# A nanobody against a DUF4864 domain-containing protein

The starting design was a 123-residue nanobody, set against a DUF4864 domain-containing protein from Hyphomicrobiales. All structures and binding effects described here were computed, not measured. Numbering runs sequentially along each chain and follows no antibody scheme.

Target sequence: MQLIARALIALALLLSCSNGPADAQQKTLAPAAVPAQPSLPVTLEQALYLIRSTLLTLNDANRTGNYTVLRDLAAPDFQARNTAADLGLNFLDLRRRNFDLYGAALLPPQFTEAPSLDPRGMLRLAGYIPTQPQQIKFDLVFQIAAGQWRLFGIAIATPEAAPPQPQAQAAAAKPVAPAQKKSP

Starting nanobody: QVQLVESGGGLVQAGGSLRLSCAASGRTDIIKITAWFRQAPGKEREFVAAVNRDGSTKYADSVKGRFTISRDNAKNTVFLQMNSLKPEDTAVYYCAAGWSYKLTSDEEDYFYWGQGTQVTVSS

The nanobody sat across the target's strands and neighbouring helices. Its CDR3 laid W99 and F111 on the strands, while Y101, K102, E108 and D109 met the helical stretch from target R81 to N90. From CDR1, R27 and K32 reached target K137 and N90, respectively. Each round edited the best design so far and was compared with it.

## Round 1: K102→R and E107→G

In CDR3, K102 had formed a salt bridge with target D86 and a hydrogen bond to the backbone of target R81. E107 had no steady contact. With both edits, predicted binding went down, and they were discarded.

No reliable pose emerged. Arginine may have fitted the lysine's site poorly, or glycine may have loosened the loop; the two effects could not be separated.

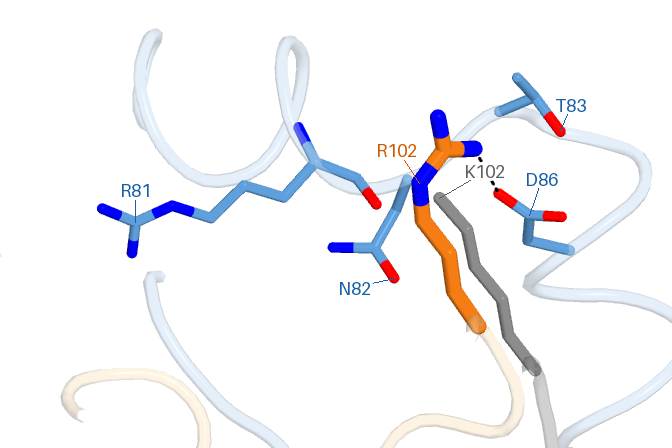
K102→R beside target R81, N82, T83 and D86, with the old side chain gray, the new one orange and target residues blue. In every panel, a dashed line is a polar contact in that particular model; the text counts only contacts that most of the models share.

## Round 2: I30→F

I30, in CDR1, had only grazed target D139, A155 and A157. The edited complex was predicted to form far more readily, and F30 was kept.

The ring lay against target K137, F138, D139, A155, I156 and A157. The pose shifted, and binder Y112 lost its hydrogen bond to target R124. Small alanines leave room on a strand's surface, which the broad ring probably filled better than isoleucine had.

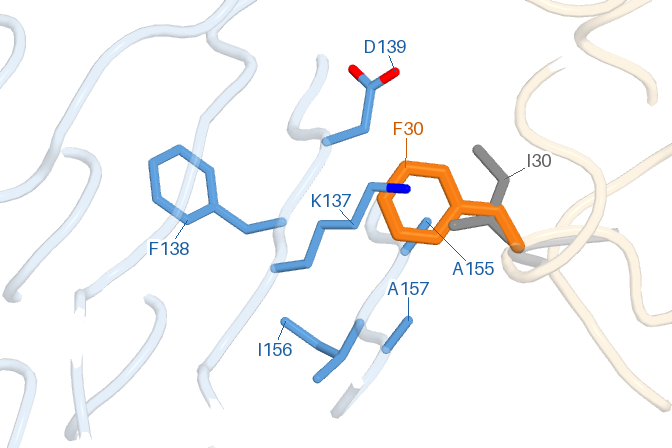
I30→F against target K137 to D139 and A155 to A157.

## Round 3: Y101→D

Y101, in CDR3, had rested on target N90 and hydrogen-bonded to it through the backbone. The computed verdict was greatly reduced binding, so tyrosine stayed.

The variant had no dependable pose. Aspartate could in principle keep a backbone bond, so the likelier problems were the missing ring and a new negative charge near target D86.

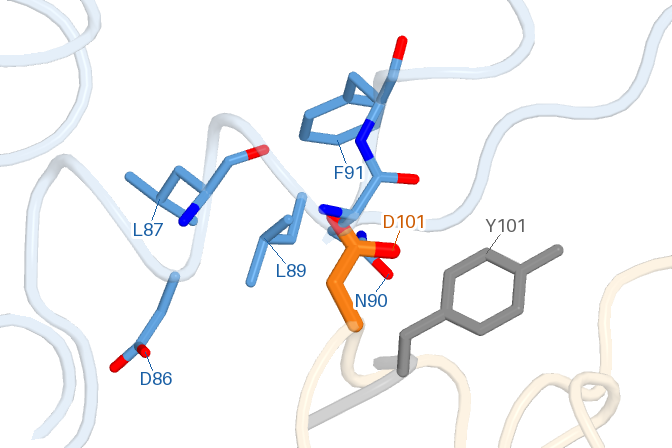
Y101→D laid onto the earlier pose, near target D86, L89 and N90.

## Round 4: K32→L and Y101→L

Both residues had engaged target N90: K32, from CDR1, bonded to its backbone, and Y101 bonded to and leaned on it. With two leucines, the complex was predicted to be far less stable, and neither was kept.

The variant could not be placed with confidence. Leucine offers neither lysine's hydrogen-bond donor nor tyrosine's flat face, so either edit might have been responsible.

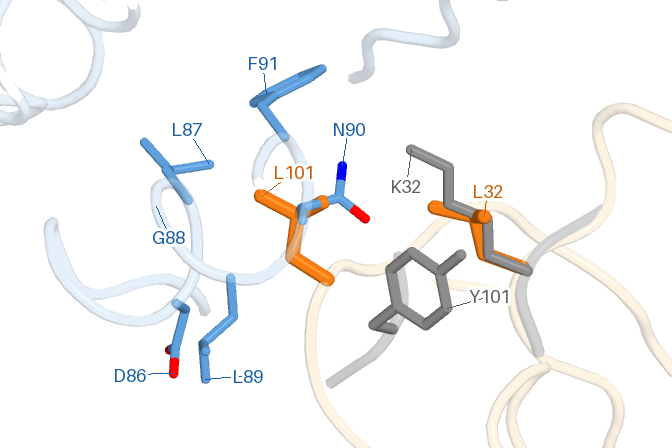
K32→L and Y101→L laid onto the earlier pose, beside target D86 to F91.

## Round 5: W99→F

W99, in CDR3, had covered target D139, V141, G153, I154 and A155, with a backbone hydrogen bond to target N90. The phenylalanine variant was predicted to bind far worse and was dropped.

It found no convincing pose. Glycine and alanine expose a shallow floor here, and a single ring was probably too small to cover it.

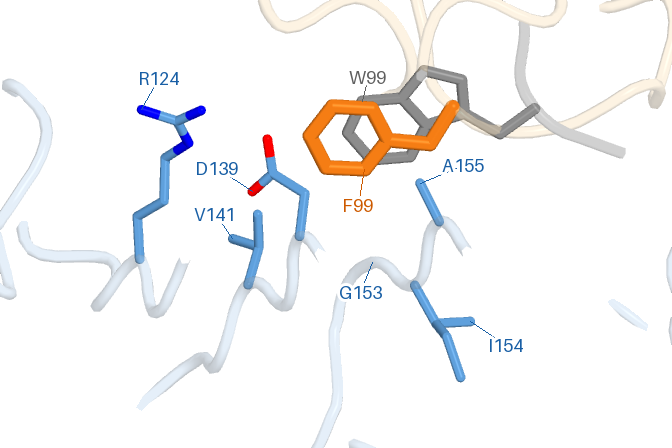
W99→F near target D139, V141, G153, I154 and A155.

## Round 6: R27→K and E108→L

R27 had hydrogen-bonded to target T112 and pressed against the like-charged K137. In CDR3, E108 had touched target R81 and F152, pairing with the arginine but lying near the acidic D77. Predicted binding went up, and both edits were carried forward.

K27 still touched target K137, now joined by binder D29. L108 retained contact with target R81 and F152 without the salt bridge. Leucine plausibly suited the ring and the arginine's hydrocarbon stem while removing repulsion from D77, but neither edit could be credited alone.

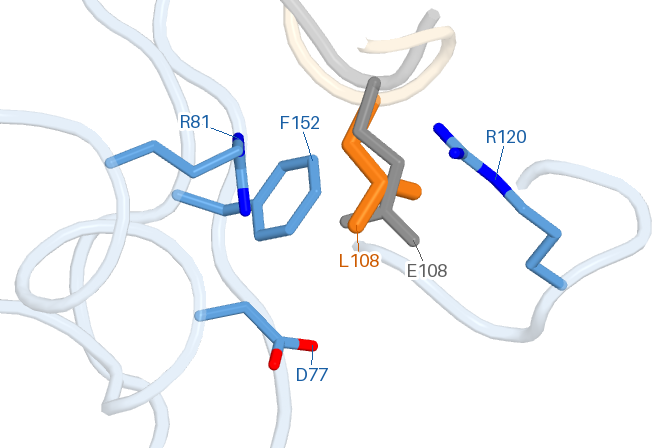
E108→L among target D77, R81, R120 and F152.

## Round 7: F30→Y and L108→N

F30 had covered the target strands around D139 and A155, and L108 had lain against target R81 and F152. The edited complex was expected to form less readily, so both edits were set aside.

Both positions kept their neighbours and gained hydrogen bonds: Y30 to the backbone of target F138, and N108 to target D77. Binder K102 gained contact with target D86, while binder D29 left K137. The new bonds may not have repaid the cost of stripping water from two polar groups.

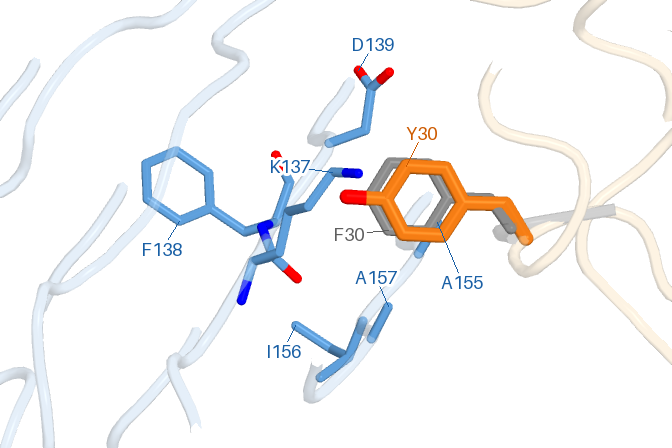
F30→Y against target K137 to D139 and A155 to A157.

## Round 8: L108→I

Leucine's partners had been target R81 and F152. For its isomer, the predicted verdict was reduced binding, and leucine remained.

I108 touched the same pair, and binder Y101 and K102 even gained contacts with target N90 and D86. The contacts did not explain the loss, though branching nearer the backbone may have suited the loop less well.

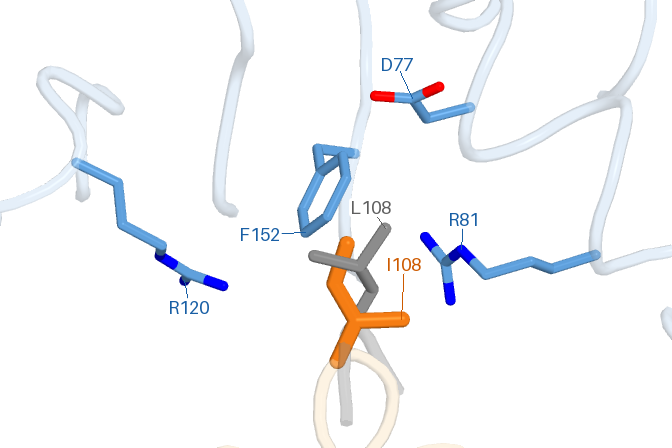
L108→I among target D77, R81, R120 and F152.

## Round 9: K32→Y

K32 had rested on target N90, hydrogen-bonding to both its backbone and its side chain. With tyrosine, the modelled complex was far less stable, and the edit was discarded.

Y32 instead touched Q180, near the target's C-terminus, and binder W99 lost its backbone bond to N90. A slender, flexible hydrogen-bond donor apparently served this site in a way that a rigid ring could not.

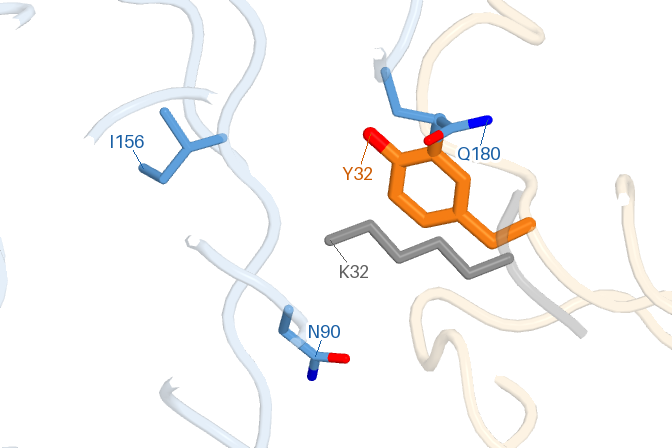
K32→Y with target N90, I156 and Q180.

## Round 10: W99→K

W99 had still spanned the target strands from D139 and V141 to A155. The lysine variant was predicted to bind far worse, so tryptophan stayed.

No trustworthy pose resulted. Lysine might have paired with target D139, but like phenylalanine it lacked the broad double ring that this largely nonpolar patch seemed to need.

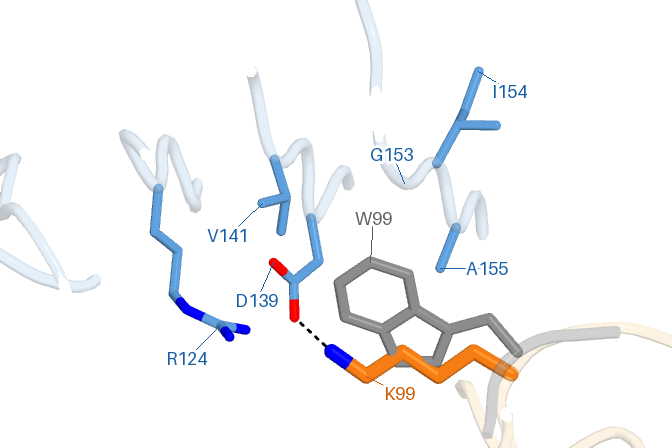
W99→K near target D139, V141, G153, I154 and A155.

## Round 11: F30→Y

This edit added only a hydroxyl to the ring lying over target K137 to D139 and A155 to A157. Predicted binding went down, and F30 was retained.

Y30 kept those contacts and bonded to the backbone of target F138 and D139. As in round 7, binder K102 gained target D86 and binder D29 lost K137. Burying the hydroxyl probably cost more than its bonds returned. This edit could have accounted for the earlier loss, leaving the effect of L108→N unresolved.

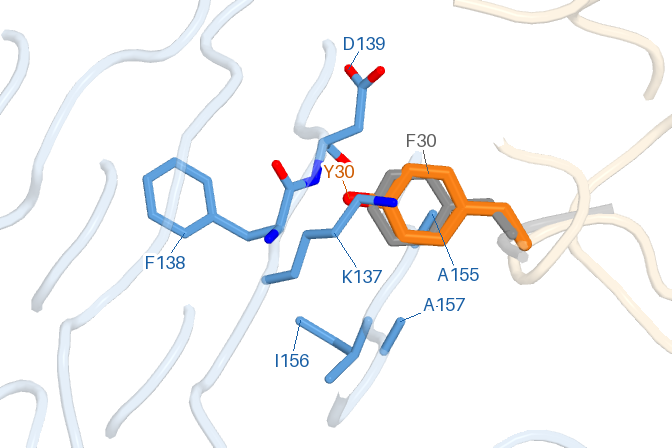
F30→Y alone, beside target F138, D139 and their strand neighbours.

## Round 12: K27→E

K27 had lain against target K137, one positive side chain beside another. With glutamate, the complex was predicted to form more readily, and E27 was carried forward.

E27 formed a salt bridge with K137 and touched target A157, taking over both roles from binder D29. The pose shifted, and binder Q1 and Y112 gained hydrogen bonds to target T112 and D139, respectively. Exchanging repulsion for attraction was the likely benefit, perhaps helped by the repositioning.

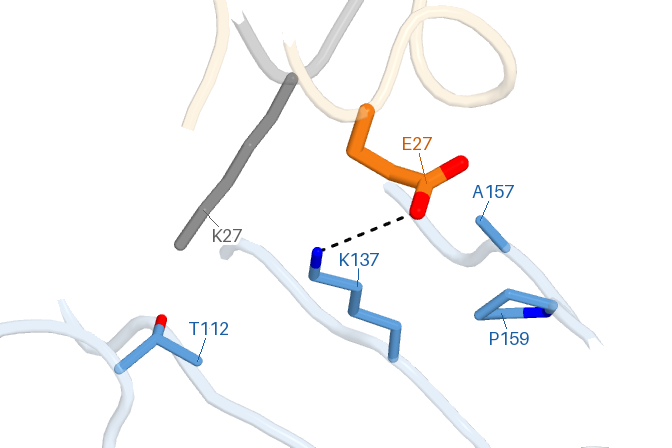
K27→E near target T112, K137, A157 and P159.

## Round 13: D109→A

D109, in CDR3, had formed a salt bridge with target R81. The computed verdict was essentially unchanged binding, and aspartate was left in place.

A109 scarcely reached R81. As the pose shifted, binder Q1 moved its hydrogen bonding from target T112 toward E113, K32 bonded to the backbone of target N90, and E27 left target A157. Either the bridge was worth little or these adjustments offset its loss.

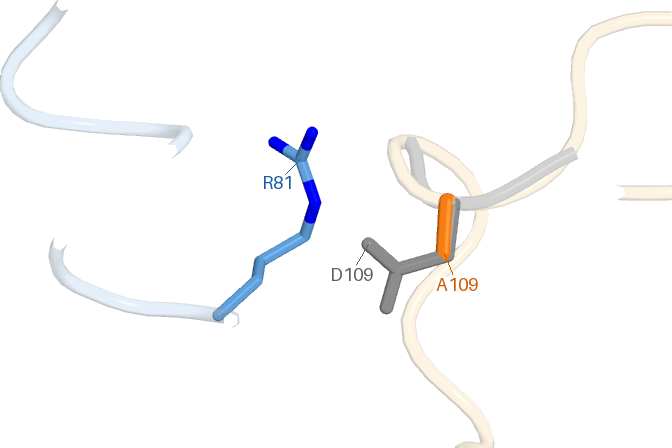
D109→A beside target R81.

## Round 14: F111→I

F111, in CDR3, had covered target V141, F152 and G153, with a backbone hydrogen bond to target R124. With isoleucine, the complex was predicted to be far less stable, and the edit was dropped.

I111 made no lasting contact. The pose moved, separating binder L108 from target F152, Q1 from target T112 and E27 from target A157. The ring had probably steadied the wider interface, a role that hydrophobicity alone did not fill.

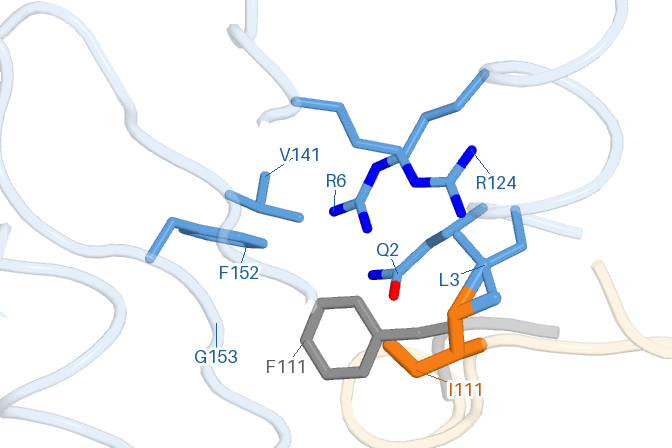
F111→I with target R124, V141, F152 and G153, and the N-terminal Q2, L3 and R6.

## Round 15: S100→D

S100, in CDR3, had hydrogen-bonded to target N90. The aspartate variant was predicted to bind about as well, and serine was retained.

D100 also bonded to N90, suggesting that either small polar side chain could serve.

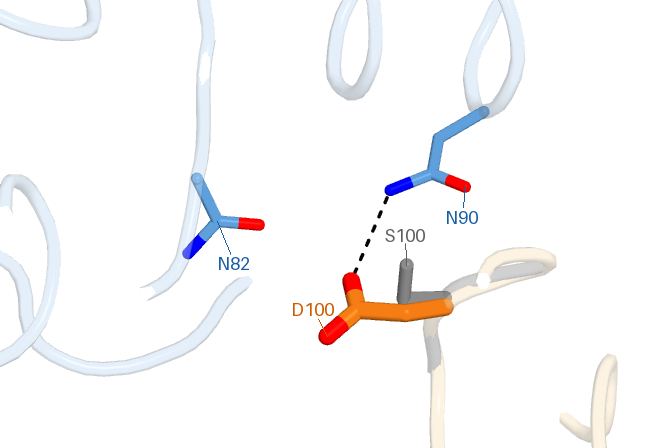
S100→D near target N82 and N90.

## What the target favored

The best design overall came from round 12 and differed from the start by R27→E, I30→F and E108→L. Its modelled interface was confident, and its predicted binding was far better than the start's.

Final nanobody: QVQLVESGGGLVQAGGSLRLSCAASGETDFIKITAWFRQAPGKEREFVAAVNRDGSTKYADSVKGRFTISRDNAKNTVFLQMNSLKPEDTAVYYCAAGWSYKLTSDELDYFYWGQGTQVTVSS

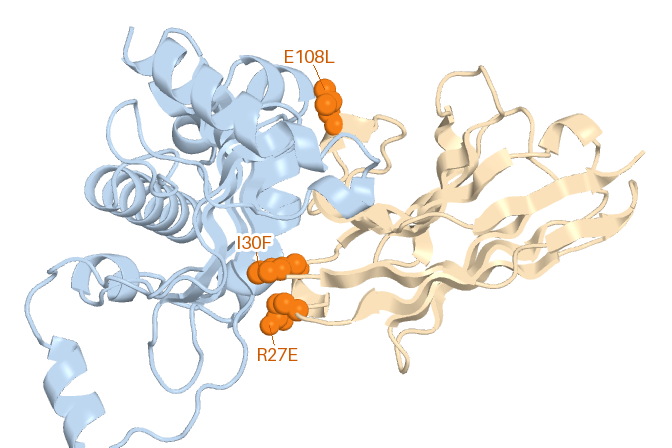
The final complex, with the target pale blue, the binder pale orange and the side chains that differ from the start as orange spheres.

The predictions favored three aromatic binder residues on the target's strands: F30 over A155 and A157, W99 over V141 and G153 to A155, and F111 against V141 and F152. Around target N90 they favored binder K32 and Y101, with serine or aspartate at position 100. They preferred an acidic residue at binder position 27, facing target K137, and leucine at 108, against target R81 and F152, although leucine's advantage over glutamate was never isolated. The salt bridge from binder D109 appeared dispensable.

The predictions argued against shrinking or removing the rings, adding a hydroxyl at position 30, or placing tyrosine at 32, aspartate at 101 or isoleucine at 108. Extra hydrogen bonds did not by themselves improve predicted binding; closely fitting rings and a complementary charge were the better guides.